Antibody Fv design against a thioredoxin domain-containing protein from Chytriomycetaceae

The surface covered by the binder was a patchwork of helices and loops on a thioredoxin domain-containing protein from the fungal family Chytriomycetaceae. It combined acidic loops, a small nonpolar patch and an arginine-bearing helix.

Target sequence, possibly one domain of the full protein: MKVQRIADPSEFEATLASTLSAAAGRVFVVVFGTEEAATGESWCPDCVTSDPLIRKAVLTVKDSVLVEVPAGDRATYRDPKNFYRNHEQLKVTAVPTLYEFGKDGKVVKKLVESEITSASLAAFVQ

Starting Fv, with heavy (HC) and light (LC) variable domains: VH: QVQLQQPGAELVKPGASVKVSCKASGYDFLKGDVYWVKQRPGQGLEWIGRIFPYKGTTNYNQKFKGKATLTVDKSSSTAYMQLSSLTSEDSAVYYCAILYQRGGIDYMYWGQGTSVTVSS VL: DIVMTQSQKFMSTSVGDRVSVTCKASQNIGIVLAWYQQKPGQSPKALIYSASTRASGVPDRFTGSGSGTDFTLTISNVQSEDLAEYFCQQWLKISLTFGAGTKLELK

Predicted structure:
């Protein structure tokens, strides 16, 4: 599994396009609440509990790429103008959200927040 | 239904310690941050500290470091706050509260509060 | 710490009136603000999340507005059961901070 982080929204489109073009296998994107300095962890408890499950599942996929997308601190994420909330393909409504992207740059499928479980992840990566 | 059950009152002597419980139900205990909040009569609310049950990690308001100790028992879905070296200034209502995310919205649910009275 | 200021400690009103409770943050918190109602001997009850979203079961007469540093809770058509203390809270940071509260009293 190759990991690519996109910390700046201005880099998202270029990095995703480059990743899709270069990837030998499937490409996954996880959007999550940005880590807090005080804890070193995402401000989103669901993001913290889901992270190891997501990584474990994506690791089982040969030549996979996981694109990590911190969506911002609480203020940035809750802003209606947030880039990822308004992104044409992502249209984020909750964090964490796990996407699979096809080579055409379109979302194939996604799991939102509480939908992310060990069982749903096993099905998601099949 | 999210519920946080606290004992109603604790009467304690100066210099002693007290351990206040907060039994949680109706949600995944591991996925909600537990906050403890102090309210003295006629005064505002003041956070004491936070514990994340999944990792057991804690953060304290600097004012309460050395005064409060936060723990959890995952098997009973119960959070605890211990207050040590009690003085009359510790007489207050203490709330446990959880920050729990559902449907993309953060909710804060409050316990009923525990009235701690420190008297000789 | 982010200081939350409610400049009005008491407000007198009558049934049927419209009242506005204000809250100011010492720094930009976006919309990461909640409003609570607290009656004597009771725990806080959430009214508004995310500056303007009503909590479940909260009457339509409670509305929240504002963003950044200036926030308002408006109670239209005040009822006798609305006699309580109202306070704001930021949750942008782990170090939660609360406004000192505004007590709504009937004339």
């Amino acid at each position: 599994m190759k990991v690519q982080r996109i910390a700046d929204p201005s880099e998202f489109e270029a990095t995703l396009a480059s990743t899709l073009s270069a990837a030998a296998g499937r490409v996954f994107v996880v959007v999550f609440g940005t880590e807090e300095a005080a804890t070193g962890e995402s401000w989103c408890p669901d993001c913290v509990t889901s992270d190891p499950l997501i990584r474990k599942a994506v690791l089982t996929v040969k030549d996979s790429v996981l694109v990590e997308v911190p969506a911002g601190d609480r203020a940035t994420y809750r802003d209606p103008k947030n880039f990822y909330r308004n992104h044409e393909q992502l249209k984020v409504t909750a964090v964490p959200t796990l996407y699979e992207f096809g080579k055409d740059g379109k979302v194939v499928k996604k799991l939102v927040e509480s939908e992310i479980t060990s069982a749903s992840l096993a099905a998601f990566v099949q | 239904q999210v519920q946080l059950q606290q004992p109603g009152a604790e009467l304690v002597k100066p210099g002693a310690s007290v351990k206040v419980s907060c039994k949680a139900s109706g949600y995944d205990f591991l996925k909600g941050d537990v906050y403890w909040v102090k309210q003295r009569p006629g005064q505002g609310l003041e956070w004491i500290g936070r514990i994340f049950p999944y990792k057991g990690t804690t953060n304290y308001n600097q004012k309460f470091k050395g005064k409060a100790t936060l723990t959890v028992d995952k098997s009973s879905s119960t959070a605890y706050m211990q207050l040590s070296s009690l003085t009359s200034e510790d007489s207050a209502v203490y709330y446990c509260a959880i920050l729990y995310q559902r449907g993309g919205i953060d909710y804060m649910y409050w316990g009923q509060g525990t009235s701690v009275t420190v008297s000789s | 710490d982010i200081v939350m200021t409610q400049s009005q400690k008491f407000m007198s009103t009558s049934v049927g009136d419209r009242v506005s409770v204000t809250c100011k943050a010492s720094q930009n918190i976006g919309i990461v603000l909640a409003w609570y109602q607290q009656k004597p001997g009771q725990s806080p009850k959430a009214l508004i999340y995310s500056a303007s979203t009503r909590a479940s079961g909260v009457p339509d007469r409670f509305t929240g507005s504002g963003s950044g540093t200036d926030f308002t809770l408006t109670i239209s058509n005040v009822q006798s059961e609305d006699l309580a203390e109202y306070f704001c809270q930021q949750w942008l940071k782990i170090s939660l901070t609360f406004g000192a509260g505004t007590k709504l009293e009937l004339k």

Binder residues are marked HC or LC and numbered sequentially along each chain, not by an antibody scheme; unmarked residues belong to the target. All structures and binding effects here were predicted by a model, and experiments could tell a different story. Each step was built on and compared with the parent, the best design up to that point.

Step 1. HC p.Lys31Thr + HC p.Leu99Glu + LC p.Leu92Tyr ranked far lower than the starting design, which remained the parent. HC Lys31 in CDR-H1 had rested against Thr49, HC Leu99 in CDR-H3 had grazed Arg74, and LC Leu92 in CDR-L3 had packed against Arg74 and Ala75. The variant could not be placed reliably on the target, so its contacts were unknown and no single change could be blamed.

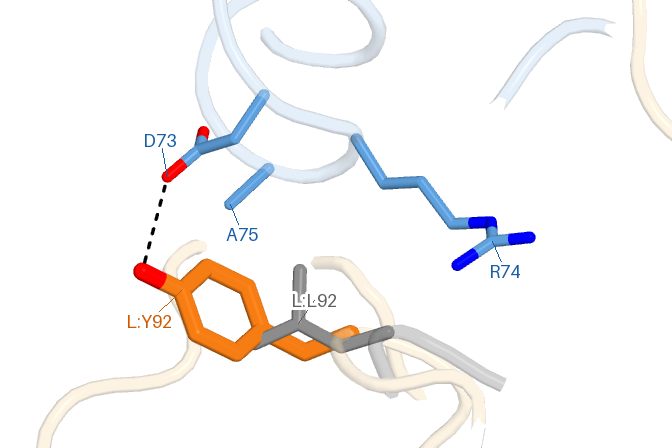
LC p.Leu92Tyr beside Asp73, Arg74 and Ala75, with the old side chain in gray, the new one in orange and target residues in blue. In every panel, a dashed line is a polar contact in that particular model; only those that persist from model to model count as bonds in the text.

Step 2. With HC p.Asp33Phe, the design was expected to be a much stronger binder and became the parent. The aspartate in CDR-H1 had hardly reached Pro45, whereas phenylalanine packed against it, and HC Tyr54 gained contact with Val48. Proline offers a nonpolar ring and no charge to pair with, so the gain probably came from covering it with a hydrophobic group instead of a carboxylate that prefers water.

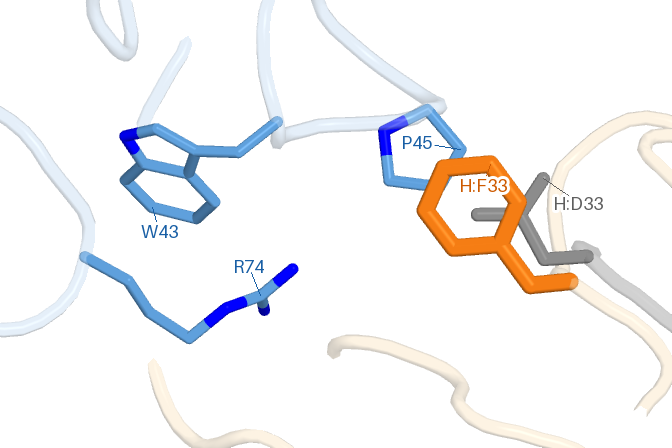
HC p.Asp33Phe with Trp43, Pro45 and Arg74.

Step 3. HC p.Arg102His ranked level with the parent and was not kept. Both side chains at this CDR-H3 position only brushed Glu113. Arginine had formed no salt bridge with that acid, which may explain why its charge was dispensable.

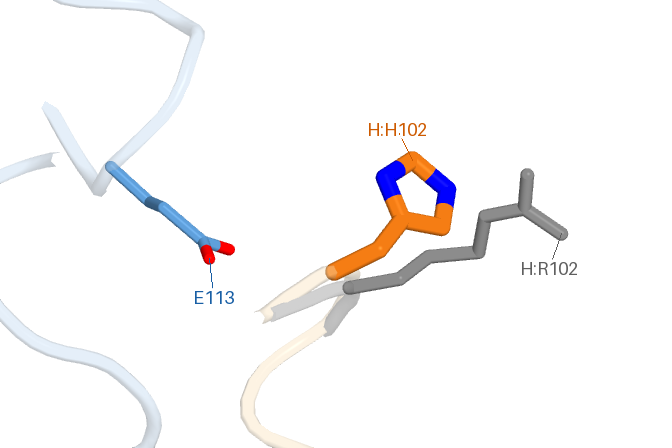
HC p.Arg102His with Glu113.

Step 4. The predicted effect of HC p.Tyr54Ala was negative, and the parent stood. The tyrosine in CDR-H2 had lain across Val48 and Thr49, while alanine made only marginal contact with Thr49. HC Phe52 picked up packing on Thr49, but HC Gln101 lost a hydrogen bond to Glu113. A methyl group appeared too small to cover this part of the helix.

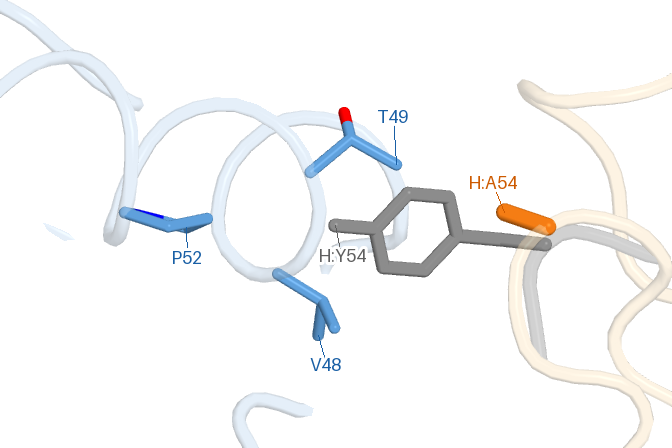
HC p.Tyr54Ala with Val48, Thr49 and Pro52.

Step 5. HC p.Arg50Gln was expected to be a weaker binder and was dropped. The CDR-H2 arginine had lightly touched Glu36 and Thr39; glutamine made no lasting contact, and the LC Trp91 backbone lost its hydrogen bond to Arg74. A long, positive side chain may have complemented the acidic loop even without close packing.

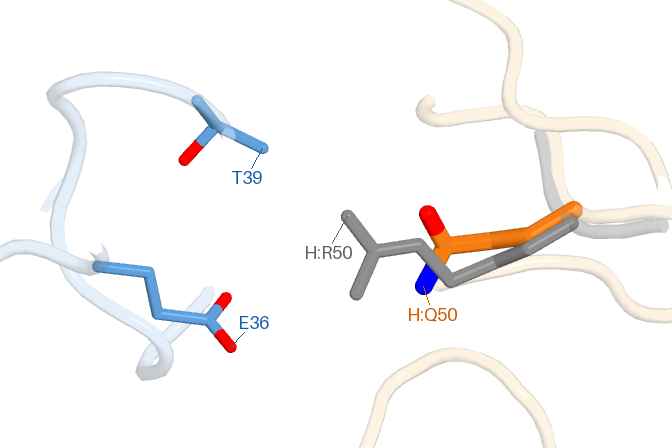
HC p.Arg50Gln with Glu36 and Thr39.

Step 6. LC p.Leu92Ala ranked higher and was carried forward alongside HC Phe33. Leucine had packed against Arg74 and Ala75, which alanine merely skimmed, so the contacts did not explain the gain. One possibility was that a smaller side chain let CDR-L3 settle more comfortably against the helix.

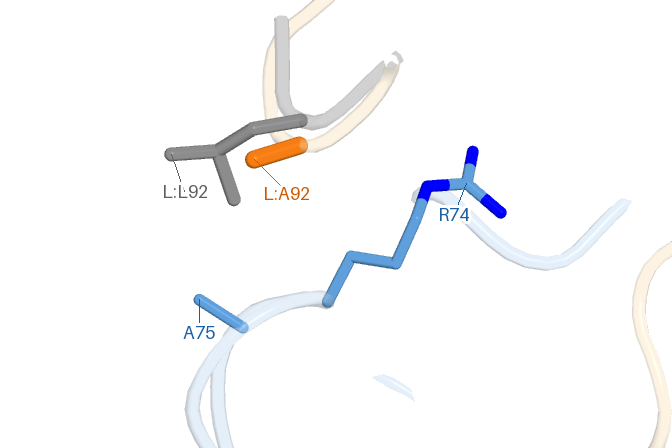
LC p.Leu92Ala with Arg74 and Ala75.

Step 7. For HC p.Asp106Gln the predicted effect was negative, leaving the parent in place. The CDR-H3 aspartate had formed salt bridges with Arg74 and Arg78. Glutamine hydrogen-bonded to the same arginines and packed on Arg78, but carried no charge. HC Gln101 and the HC Gly104 backbone gained contacts with Glu113, while the links from HC Lys31 to Asp46 and from HC Gln101 to Arg78 were lost. Neutral hydrogen bonds seemed a poor substitute for an acid between these arginines.

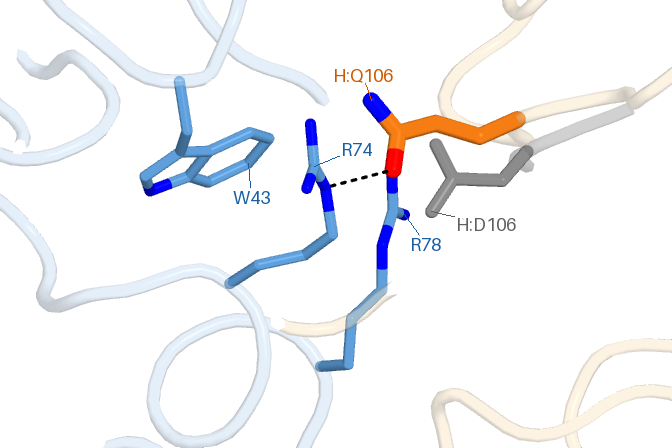
HC p.Asp106Gln with Trp43, Arg74 and Arg78.

Step 8. HC p.Lys31Tyr + HC p.Gln101Phe + HC p.Asp106Tyr was expected to be a far weaker binder and was set aside. In the parent, HC Lys31 had paired with Asp46 and packed on Thr49, HC Gln101 in CDR-H3 had hydrogen-bonded to Arg78, Glu113 and the Val95 backbone, and HC Asp106 had paired with Arg74 and Arg78. No dependable binding arrangement emerged for the variant. Bulky rings plausibly disrupted this polar network, though their separate effects were unresolved.

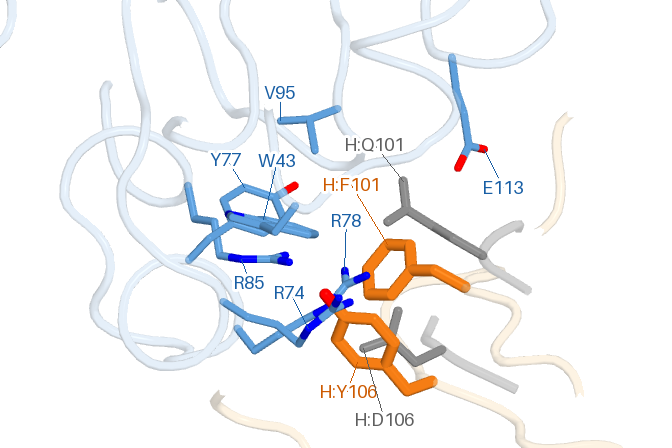
HC p.Gln101Phe and HC p.Asp106Tyr, laid onto the parent's pose, with target residues including Arg74, Arg78, Val95 and Glu113.

Step 9. HC p.Thr57Ile had a neutral predicted effect and was not adopted. The CDR-H2 threonine had just reached Glu41; isoleucine packed on Thr39, and HC Lys55 gained contact with Val48. The added packing, perhaps too peripheral to matter, brought no evident benefit.

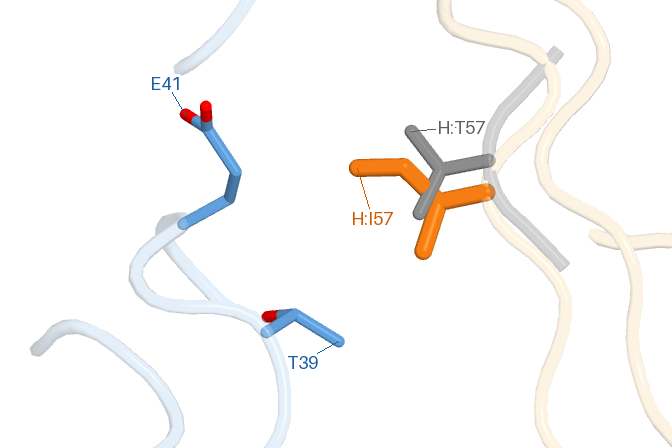
HC p.Thr57Ile with Thr39 and Glu41.

Step 10. HC p.Tyr54Val ranked lower, so the tyrosine stayed. Valine still packed on Thr49 but no longer on Val48, and HC Lys31 lost both its salt bridge to Asp46 and its packing on Thr49. Together with step 4, this suggested that hydrophobic character was not enough and that the position needed the reach of a large ring.

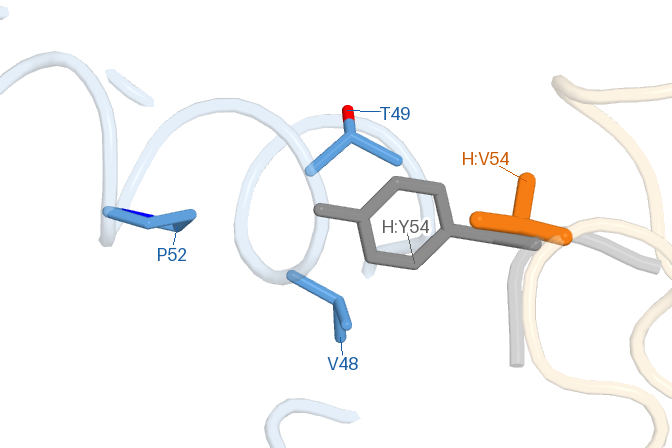
HC p.Tyr54Val with Val48, Thr49 and Pro52.

Step 11. LC p.Gly30Arg was expected to bind about as well as the parent, which was retained. Glycine in CDR-L1 had scarcely met Ala75. Arginine packed against Ala75 and Asp79 and formed a salt bridge with the latter, while LC Ile31 gained contact with Pro80. However, HC Gln101 lost its hydrogen bonds to Glu113 and the Val95 backbone, so gains and losses may have cancelled.

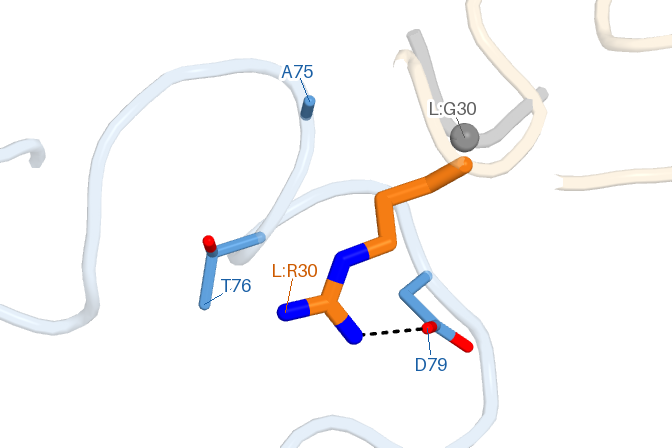
LC p.Gly30Arg with Ala75, Thr76 and Asp79.

Step 12. LC p.Ile94Val left the ranking essentially unchanged and was not kept. Both residues packed against Glu36 from CDR-L3, suggesting that the extra carbon of isoleucine contributed little.

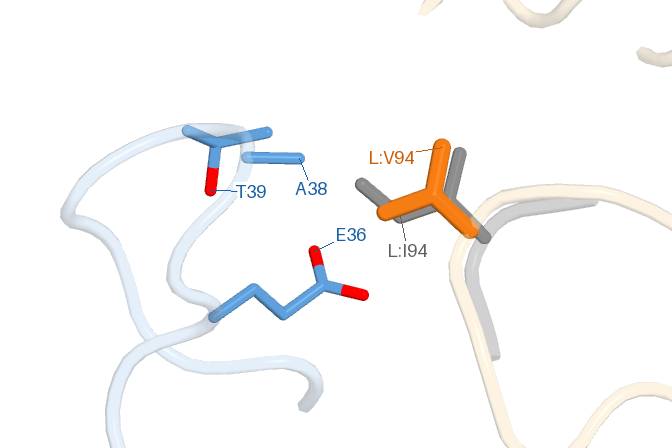
LC p.Ile94Val with Glu36, Ala38 and Thr39.

Step 13. The predicted effect of HC p.Lys31Asn + HC p.Tyr54His + HC p.Gln101Asp was negative, and none was carried forward. HC Asn31 packed on and hydrogen-bonded to Thr49 but lacked the lysine's salt bridge to Asp46. HC His54 kept Thr49 and lost Val48. HC Asp101 formed a salt bridge with Arg78 but gave up the bonds to Glu113 and the Val95 backbone. Elsewhere, HC Phe33 lost packing on Trp43, HC Gly104 its backbone bond to Arg78, and HC Asp106 its salt bridge to Arg74. Losing Val48 echoed steps 4 and 10, but the cost could not be assigned to one change.

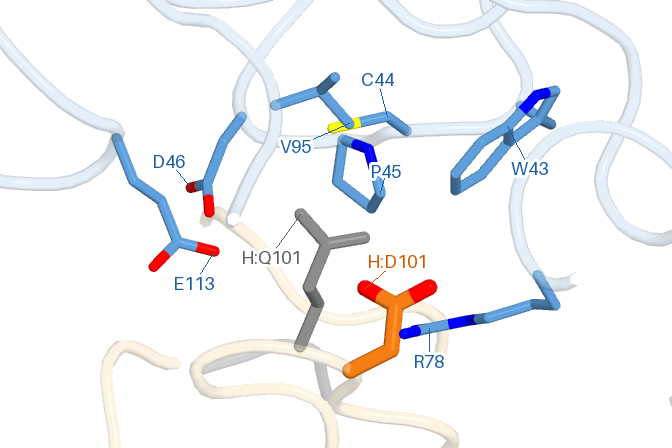
HC p.Gln101Asp with target residues including Asp46, Arg78, Val95 and Glu113.

Step 14. HC p.Thr57Glu ranked about the same as the parent and was passed over. Where threonine had grazed Glu41, glutamate brought a like charge close to it with no apparent penalty. As with isoleucine in step 9, the indifference fitted a position at the edge of the interface, where water could screen the charges.

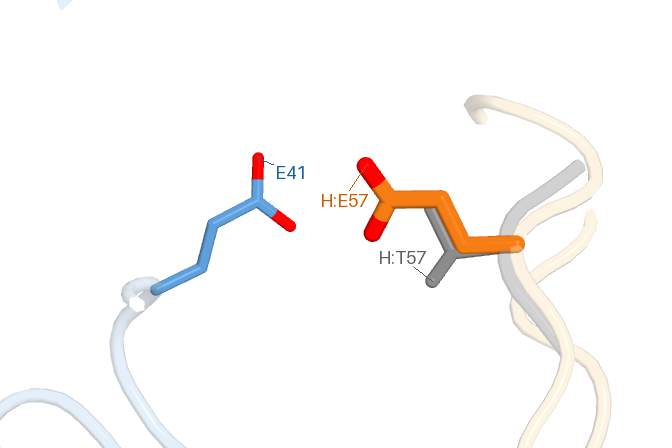
HC p.Thr57Glu with Glu41.

Step 15. HC p.Phe33Leu + HC p.Arg102His + HC p.Ile105Glu was expected to be a stronger binder and became the parent. HC Leu33 kept the packing on Pro45, though not the phenylalanine's contact with Trp43. HC His102 still only brushed Glu113, and HC Glu105 in CDR-H3, like the isoleucine before it, only brushed Arg78. The HC Gly104 backbone gained a hydrogen bond to Glu113. Extra negative charge near Arg78 may have helped, but the credit could not be divided; the histidine alone had been neutral in an earlier parent.

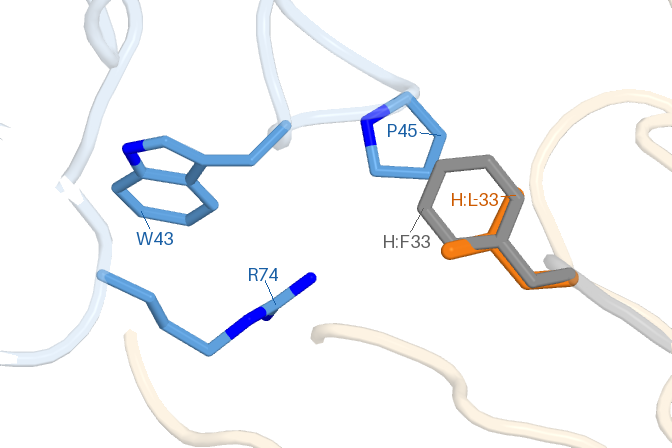
HC p.Phe33Leu with Trp43, Pro45 and Arg74.

Step 16. HC p.Phe52Thr ranked lower and was discarded. The CDR-H2 phenylalanine had packed against Pro45 and Val48, whereas threonine only grazed Glu41, and HC Lys31 lost its packing on Thr49. The small polar side chain probably left the nonpolar patch poorly covered.

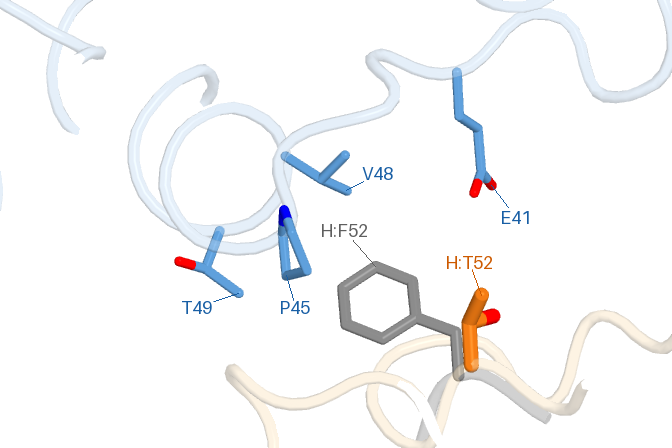
HC p.Phe52Thr with Glu41, Pro45, Val48 and Thr49.

Step 17. HC p.Asp106Glu made no appreciable predicted difference, and aspartate was retained. Glutamate preserved the salt bridges to Arg74 and Arg78 and added packing against them, while HC Gln101 gained a hydrogen bond to Asp46. Set beside the similarly sized glutamine of step 7, this indicated that charge mattered more than length.

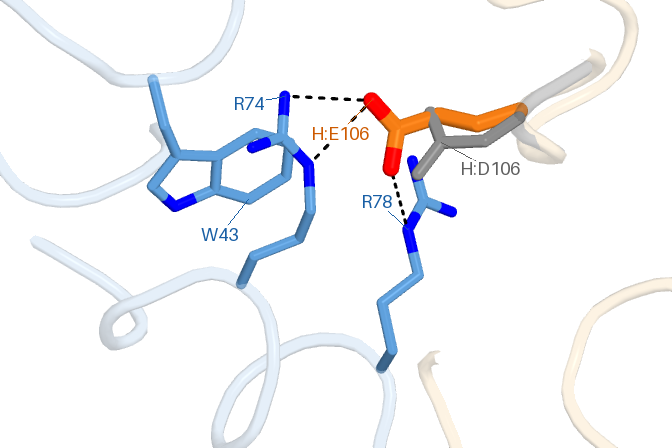
HC p.Asp106Glu with Trp43, Arg74 and Arg78.

The best design overall was that of step 15, which ranked far higher than the start and had a confidently predicted interface. Relative to the start, it carried HC p.Asp33Leu + HC p.Arg102His + HC p.Ile105Glu + LC p.Leu92Ala.

Final sequence: VH: QVQLQQPGAELVKPGASVKVSCKASGYDFLKGLVYWVKQRPGQGLEWIGRIFPYKGTTNYNQKFKGKATLTVDKSSSTAYMQLSSLTSEDSAVYYCAILYQHGGEDYMYWGQGTSVTVSS VL: DIVMTQSQKFMSTSVGDRVSVTCKASQNIGIVLAWYQQKPGQSPKALIYSASTRASGVPDRFTGSGSGTDFTLTISNVQSEDLAEYFCQQWAKISLTFGAGTKLELK

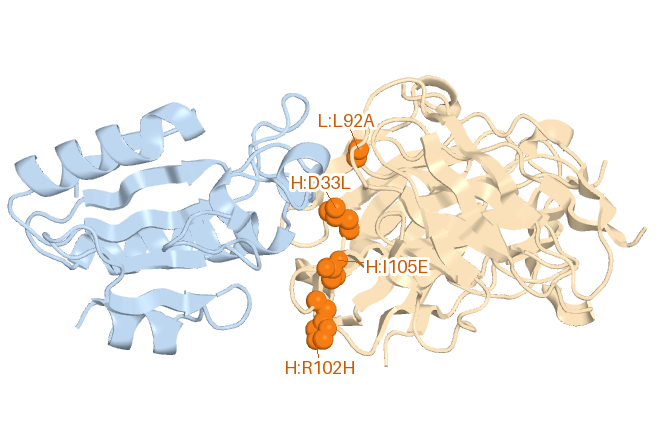
The whole final complex, with the target in pale blue, the binder in pale orange and the side chains that differ from the start as orange spheres.

The predictions favored hydrophobic cover over Pro45, Val48 and Thr49: leucine or phenylalanine at HC 33, and large rings at HC Phe52 and HC Tyr54. They also favored an acid, either aspartate or glutamate, at HC 106 facing Arg74 and Arg78, arginine at HC 50 near Glu36, and a small alanine at LC 92. In the final model, HC Gln101 bonded to Glu113 and the Val95 backbone, HC Lys31 packed on Thr49, HC Lys55 paired with Glu41, and LC Ile31, LC Val32 and LC Trp91 lined the arginine-bearing helix, although none of these was changed on its own. HC 57, HC 102, LC 30 and LC 94 tolerated the replacements tried without gain. By these predictions, the things to avoid were an aspartate facing Pro45, smaller side chains at HC 52 or HC 54, loss of the charge at HC 50 or HC 106, and replacing several polar contacts with bulky rings at once.